# Mutating a nanobody against a Xanthomonas DUF6968 protein

The target is a DUF6968 domain-containing protein from Xanthomonas.

Target sequence: MTSIPIGDVFAQRELEFRGGDGSKQTVVVCLGKPVRDGDGPWRCPYLIEGASFRRQFWAVGEDSMQALVLAQKTVAVELEVLGKDRGGLFTWYGDTNLGLA

Starting nanobody, numbered sequentially along the chain: QVQLQESGGGLVQAGGSLRLSCTTSGRTFIVLLGSWFRQAPGEEREFVGAILFNDGSTYYADSVKGRFTISRDNAKNTFYLQMNSLKTEDTAVYYCAALVYEETEEGYEPYYYWGQGTQVTVSS

Here is the predicted structure of the unmutated complex.
Amino acid sequence: MTSIPIGDVFAQRELEFRGGDGSKQTVVVCLGKPVRDGDGPWRCPYLIEGASFRRQFWAVGEDSMQALVLAQKTVAVELEVLGKDRGGLFTWYGDTNLGLA
Amino acid sequence: QVQLQESGGGLVQAGGSLRLSCTTSGRTFIVLLGSWFRQAPGEEREFVGAILFNDGSTYYADSVKGRFTISRDNAKNTFYLQMNSLKTEDTAVYYCAALVYEETEEGYEPYYYWGQGTQVTVSS
């Protein structure tokens, strides 16, 4: 599968990352429009971006709704591992429940 | 680098069952999500299903719901596709794919890897 651009962002969420050293940065999660290559599966591009984070990938589903759900869940998994790797914590309005599917 | 290898493909009669395995190997890595795809001759690659390694939740294409089950073994970095009630329409090359965090000099970085595919043939 080839990479796909984020395109126009149609949904986003602003998070705060608090590092183990007490530093803070804004991290934005963006979802692009799910797209389909011919009769192939749907792909939903996503972006996780902040001063020290940049992850751009995609999730796959049978239809655009499933691809969108899996993109959100994949982002949640990436953030969990990124947080552990960086010794820090992501929050959404101060809550560790980031509200991703 | 991380490598994925499918196993368990073969020839089976309609109504039968097969279990595919996808084994992830390499140096220090964490599997985040495992996926199964399939491709019949002359067709686009089709999403079959996925499993999240953190909590085990699964997602399926409508054409396989109720017949296929994805599971994982975190200790072995392996995930599976149990295929039951097979139909001739299920004949395809099955690929596993995984989103993996792999250790680099800058910490863990995400990579998406594909297996080489395994043939599943369902005869009537």
């Amino acid at each position: 599968m080839t990479s796909i651009p984020i395109g126009d962002v149609f949904a986003q969420r602003e998070l705060e990352f608090r590092g183990g050293d007490g530093s803070k940065q804004t991290v934005v999660v963006c979802l692009g429009k799910p797209v389909r290559d011919g009769d192939g599966p749907w792909r939903c591009p996503y972006l996780i971006e902040g001063a020290s984070f940049r992850r751009q990938f995609w999730a796959v589903g049978e239809d655009s709704m499933q691809a969108l759900v899996l993109a959100q869940k994949t982002v949640a998994v990436e953030l969990e591992v990124l947080g552990k790797d960086r010794g820090g914590l992501f929050t959404w309005y101060g809550d560790t429940n980031l509200g991703l599917a | 680098q991380v490598q994925l290898q499918e196993s368990g493909g073969g020839l089976v009669q309609a109504g039968g069952s097969l279990r595919l395995s996808c084994t992830t190997s390499g140096r220090t890595f964490i599997v985040l999500l495992g996926s199964w795809f399939r491709q019949a001759p002359g067709e686009e690659r089709e999403f079959v299903g996925a499993i999240l390694f953190n909590d085990g939740s699964t997602y399926y294409a409508d054409s396989v719901k109720g017949r296929f089950t994805i599971s994982r073994d975190n200790a072995k970095n392996t995930f599976y596709l149990q295929m039951n009630s097979l139909k001739t329409e299920d004949t395809a090359v099955y690929y596993c794919a995984a989103l993996v965090y792999e250790e680099t000099e800058e910490g863990y970085e995400p990579y998406y890897y594909w297996g080489q595919g395994t043939q599943v043939t369902v005869s009537s």

Every structure and every effect on binding described here was predicted by computer rather than measured.

## 1. Position 108

Mutating tyrosine 108 to phenylalanine, in the nanobody's CDR3 loop, was predicted to be neutral. Tyr108 had rested against target Asp85, with backbone hydrogen bonds to that residue and target Arg55. Phenylalanine, which lacks only the hydroxyl, kept the packing and the bond to Arg55, while nanobody Phe37 lost contact with target Met1. The starting design remained the incumbent, the best so far and the parent of the next mutant.

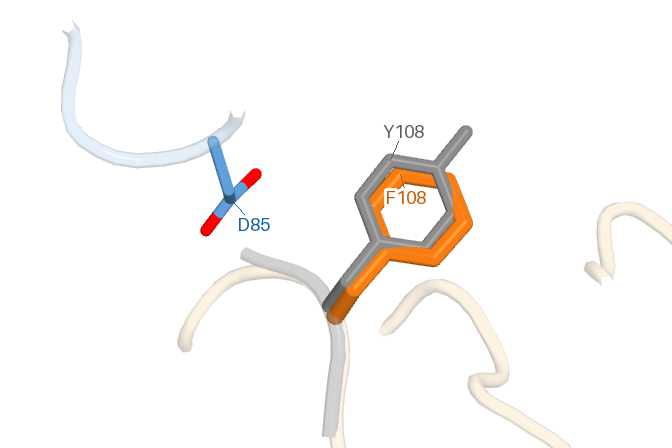
Tyrosine 108 (gray) to phenylalanine (orange), beside target Asp85 (blue). Here and below, any dashes link polar atoms that lie close in one sampled model; the description keeps to bonds found in a majority of the models.

## 2. Position 110

Changing proline 110 to tryptophan, also in CDR3, was predicted to be highly beneficial. Proline had touched only Arg55 on a target strand, whereas the broad indole ring also reached Glu78, Val81 and Leu82 on a target helix. Nanobody Tyr101 shifted its hydrogen bonding and some packing from target Glu78 to Asp85. The gain probably came from covering nonpolar surface between strand and helix. This mutant became the incumbent.

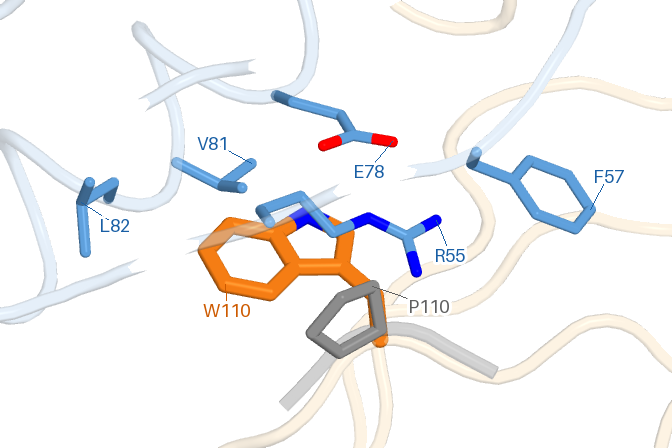
Proline 110 to tryptophan, with target Arg55, Phe57, Glu78, Val81 and Leu82.

## 3. Position 112

The CDR3 mutation of tyrosine 112 to valine scored far below the incumbent and was discarded. Tyr112 had lain against target Phe57 and Trp58, and without it the nanobody could not be placed reliably on the target. A short, branched side chain presumably could not replace a ring among these aromatic neighbors.

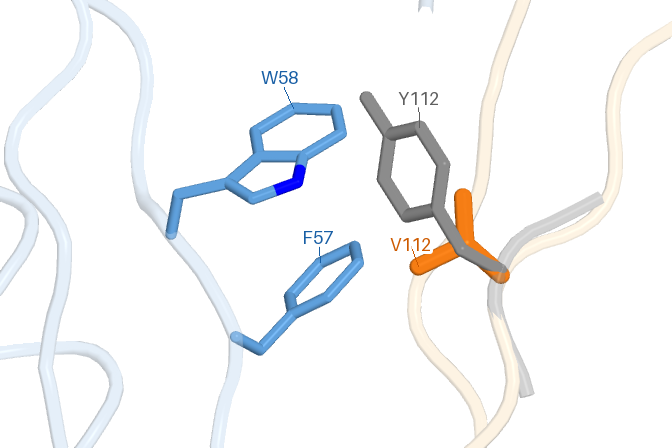
Tyrosine 112 to valine, overlaid on the incumbent's pose, with target Phe57 and Trp58.

## 4. Position 110

Mutating tryptophan 110 to histidine was predicted to impair binding severely. The smaller, more polar ring still met target Arg55 and Glu78, even hydrogen bonding to the latter, but no longer reached Val81 or Leu82. Elsewhere, nanobody Asn54 gained a hydrogen bond to target Glu80. The new polar contacts apparently could not make up for the lost hydrophobic packing, and Trp110 stayed.

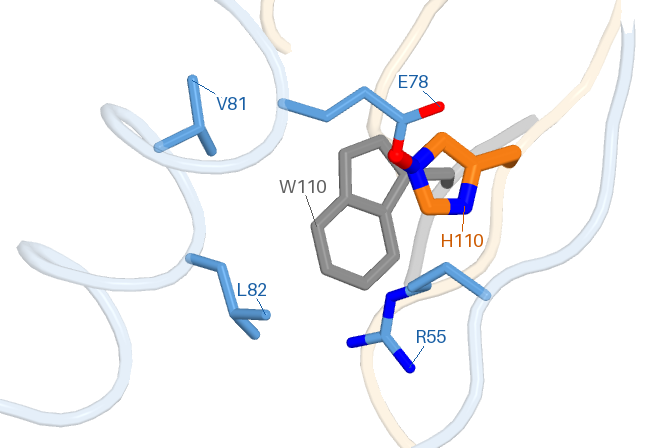
Tryptophan 110 to histidine, with target Arg55, Glu78, Val81 and Leu82.

## 5. Position 33

In CDR1, leucine 33 to phenylalanine was predicted to be strongly deleterious. Leu33 had only grazed target Thr74, yet the mutant gave no dependable model of the complex. So slight a contact does not explain the result, although a rigid ring might have crowded the interface or the nanobody's own loops. Leucine was retained.

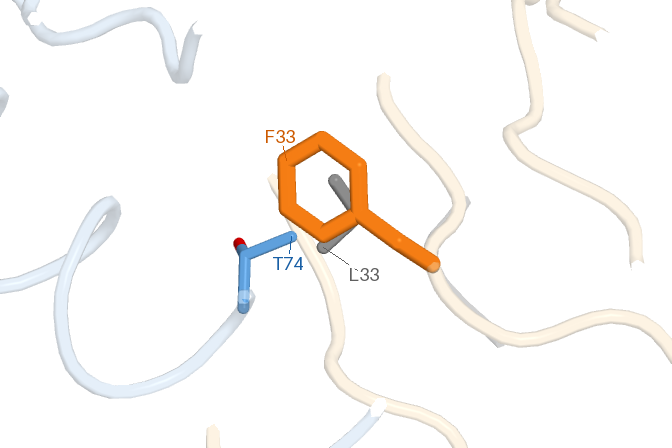
Leucine 33 to phenylalanine, near target Thr74.

## 6. Position 108

Tyrosine 108 to phenylalanine, now made alongside Trp110, was predicted to be helpful, and this double mutant became the incumbent. In this background Tyr108 had leaned on target Asp85 without its original backbone hydrogen bonds, and Phe108 merely brushed that residue. The contacts offer no clear reason for the gain. Still, a mutation that had scored as neutral proved worth retesting once a neighbor had changed.

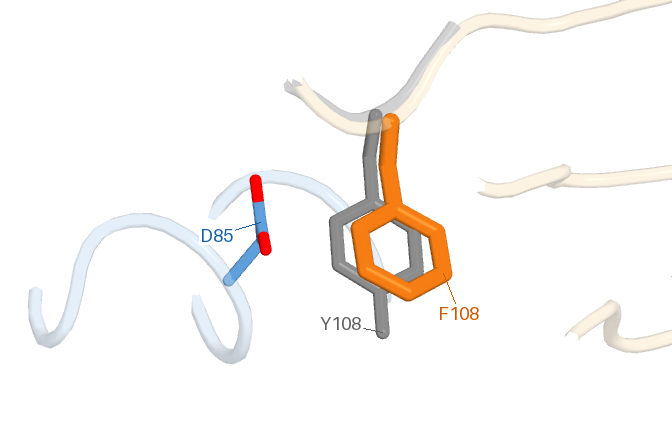
Tyrosine 108 to phenylalanine, with target Asp85.

## 7. Position 108

Changing phenylalanine 108 to proline was predicted to be very harmful, so Phe108 was kept. Proline actually made fuller contact with target Asp85, so lost packing was not the explanation. Its ring restricts the backbone and removes an amide hydrogen, which may have disfavored the loop shape that presented nanobody Trp110.

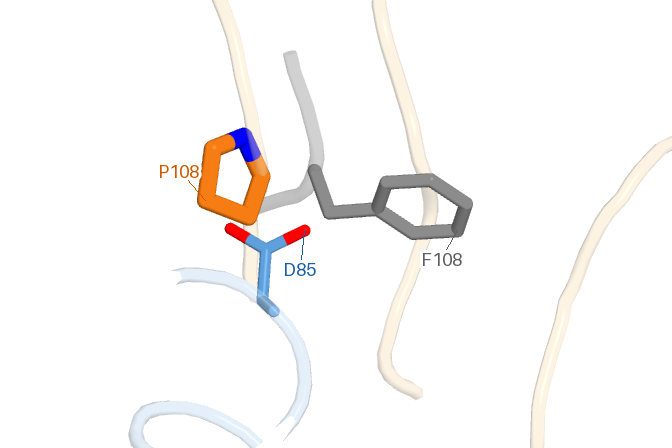
Phenylalanine 108 to proline, beside target Asp85.

## 8. Position 59

With tyrosine 59 changed to tryptophan in CDR2, the mutant scored far below the incumbent and was dropped. Tyr59 had nestled against Val69, Leu70 and Lys73 on the target helix, but tryptophan left the binding arrangement uncertain. This site may have had room for a single ring but not a fused pair.

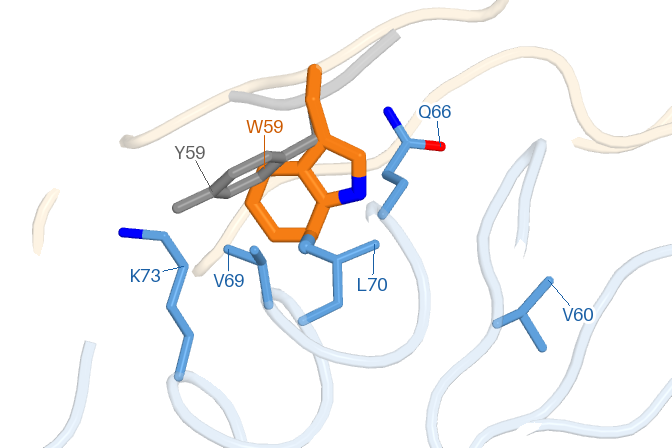
Tyrosine 59 to tryptophan, with target Val60, Gln66, Val69, Leu70 and Lys73.

## 9. Position 99

Leucine 99 to phenylalanine, in CDR3, was predicted to impair binding greatly. Leu99 had contacted target Glu78, and the ring added target Phe57 and Thr74. However, nanobody Leu32 parted from target Val81, and nanobody Phe37 from target Met1. The extra bulk may have gained local contact at the expense of the overall fit. The incumbent stood.

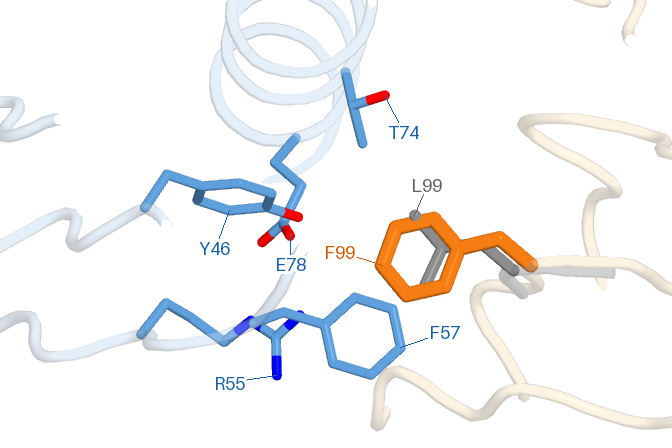
Leucine 99 to phenylalanine, with target Tyr46, Arg55, Phe57, Thr74 and Glu78.

## 10. Position 112

Mutating tyrosine 112 to histidine was predicted to be highly deleterious and was not carried forward. Where tyrosine had engaged target Phe57 and Trp58, histidine, like valine, yielded no trustworthy complex. Both replacements were smaller, suggesting that this patch needed tyrosine's reach and broad face, and that simply having a ring was not enough.

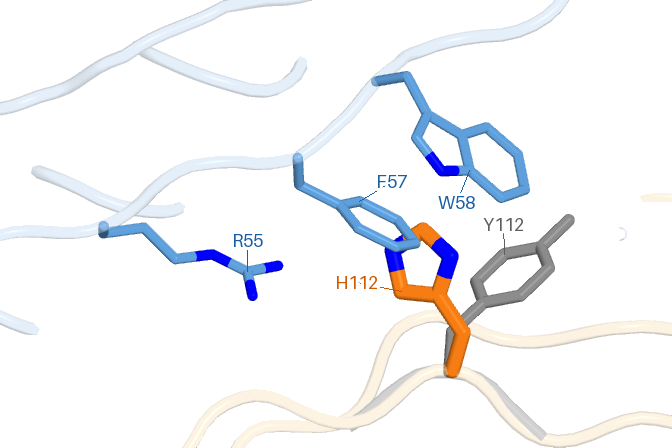
Tyrosine 112 to histidine, overlaid on the incumbent's pose, with target Arg55, Phe57 and Trp58.

## 11. Position 54

The CDR2 mutation of asparagine 54 to proline was predicted to be harmless but brought no clear gain, so Asn54 stayed. Both residues sat against target Val77, and the only contact lost was between nanobody Tyr59 and target Val69. A compact side chain seemed sufficient here, with or without an amide.

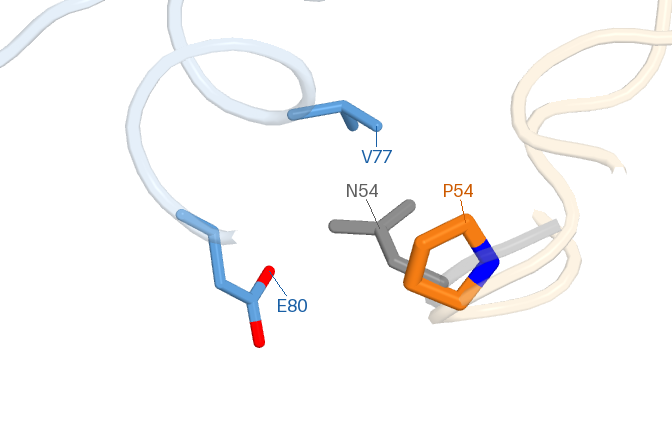
Asparagine 54 to proline, with target Val77 and Glu80.

## 12. Position 52

Changing leucine 52 to arginine, also in CDR2, was predicted to be very harmful. Leu52 had rested on target Lys73, and the mutant could not be positioned with any certainty. Lysine's hydrocarbon stem suits a nonpolar partner, whereas its positive tip may have repelled the arginine. The incumbent kept its leucine.

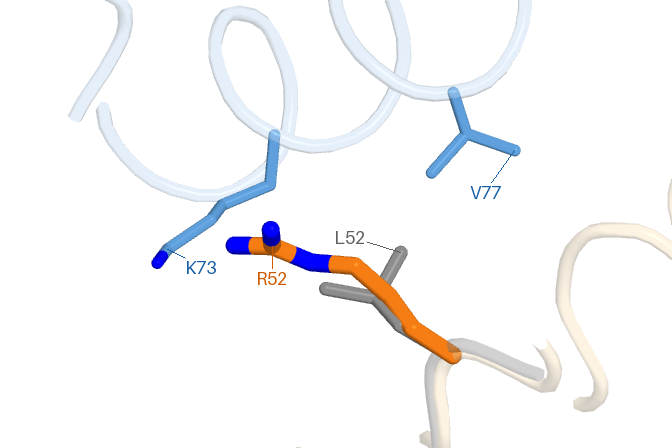
Leucine 52 to arginine, overlaid on the incumbent's pose, with target Lys73 and Val77.

## 13. Position 108

Phenylalanine 108 to isoleucine scored far below the incumbent and was set aside. Isoleucine pressed against target Val81 and Asp85, where phenylalanine had only skimmed Asp85. Meanwhile, nanobody Tyr101 lost its hydrogen bond and packing with Asp85, and nanobody Leu99 lost target Glu78. Branching close to the backbone may have rearranged CDR3 at these neighbors' expense.

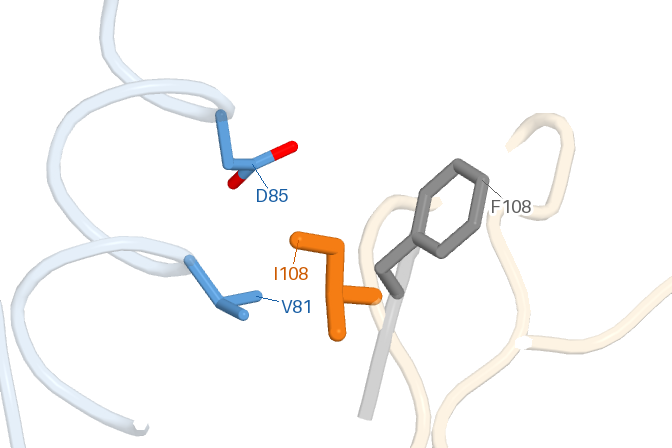
Phenylalanine 108 to isoleucine, with target Val81 and Asp85.

## 14. Position 110

Mutating tryptophan 110 to methionine was predicted to be strongly deleterious, and Trp110 was retained. Tryptophan had spanned target Arg55, Glu78, Val81 and Leu82, while methionine produced no convincing complex. Hydrophobic character alone was apparently insufficient: like proline and histidine, methionine lacks the indole's large, flat surface.

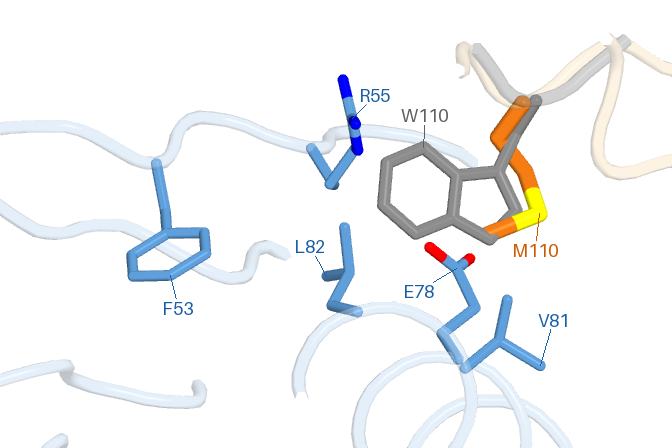
Tryptophan 110 to methionine, with target Phe53, Arg55, Glu78, Val81 and Leu82.

## 15. Position 54

Asparagine 54 to tyrosine was predicted to impair binding sharply, leaving the incumbent in place. Asn54 had touched target Val77, but the mutant's placement was too uncertain to assign contacts. Since proline had been tolerated, tyrosine's bulk was a likelier cause than the missing amide.

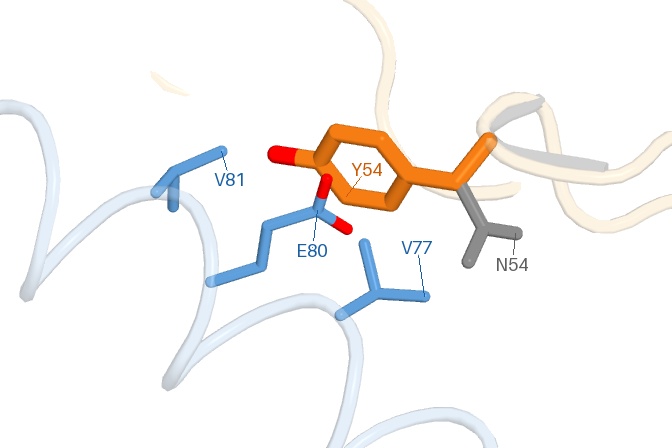
Asparagine 54 to tyrosine, overlaid on the incumbent's pose, with target Val77, Glu80 and Val81.

## 16. Position 52

Changing leucine 52 to tyrosine was predicted to be neutral, so Leu52 remained. Tyrosine preserved the contact with target Lys73 and extended to Leu70 and Thr74, hydrogen bonding to Thr74 and the Leu70 backbone. Nanobody Asp55 gained a salt bridge, and nanobody Ser57 a hydrogen bond, to target Lys73, while nanobody Tyr59 lost target Val69. The cost of stripping water from polar groups may have offset the added bonds.

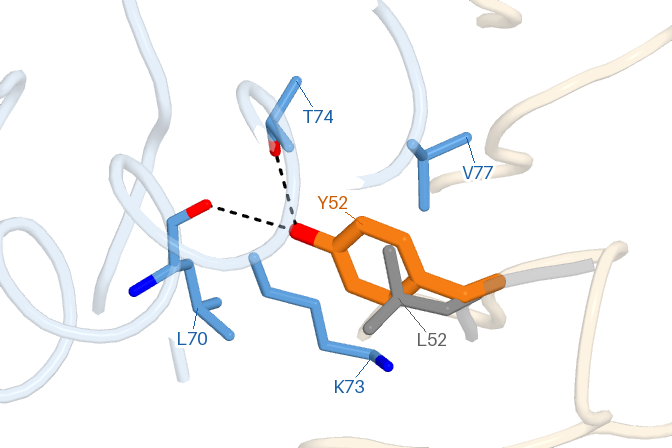
Leucine 52 to tyrosine, with target Leu70, Lys73, Thr74 and Val77.

## The resulting design

The best design carried two mutations, proline 110 to tryptophan and tyrosine 108 to phenylalanine. It scored far above the starting nanobody, and its interface was predicted with confidence.

Final sequence: QVQLQESGGGLVQAGGSLRLSCTTSGRTFIVLLGSWFRQAPGEEREFVGAILFNDGSTYYADSVKGRFTISRDNAKNTFYLQMNSLKTEDTAVYYCAALVYEETEEGFEWYYYWGQGTQVTVSS

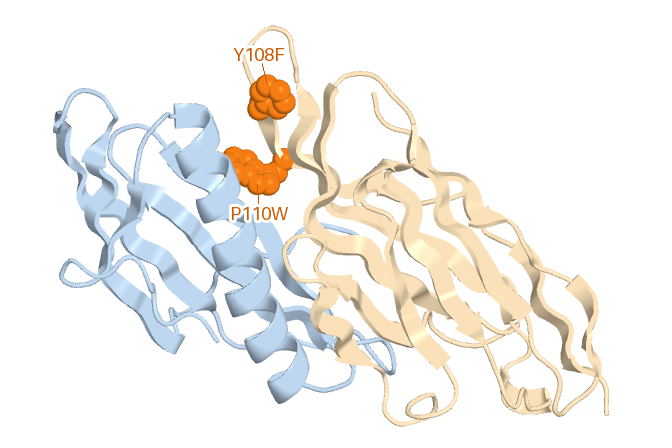
The final complex, with the target pale blue, the nanobody pale orange and its Phe108 and Trp110 side chains as orange spheres.

## What this target wants from a binder

Above all, the predictions favored tryptophan at nanobody position 110, bridging target Arg55 and the helix surface at Glu78, Val81 and Leu82. They also favored tyrosine at 112 against target Phe57 and Trp58, and tyrosine at 59 against target Val69, Leu70 and Lys73. Nanobody position 108 preferred a ring of the aromatic kind, with phenylalanine leading once Trp110 was present. Position 52 accepted uncharged leucine or tyrosine beside target Lys73, and position 54 accepted compact asparagine or proline beside target Val77.

Nanobody Leu32 and Tyr101 also met the helix, and framework residues Phe37 and Phe47 covered target Val60, but their preferences went untested.

The predictions argued against smaller side chains at nanobody positions 110 and 112, larger aromatics at 33, 54, 59 and 99, arginine at 52, and proline or isoleucine at 108. Extra contacts alone were a poor guide to predicted binding, so each is best weighed against what changes across the rest of the interface.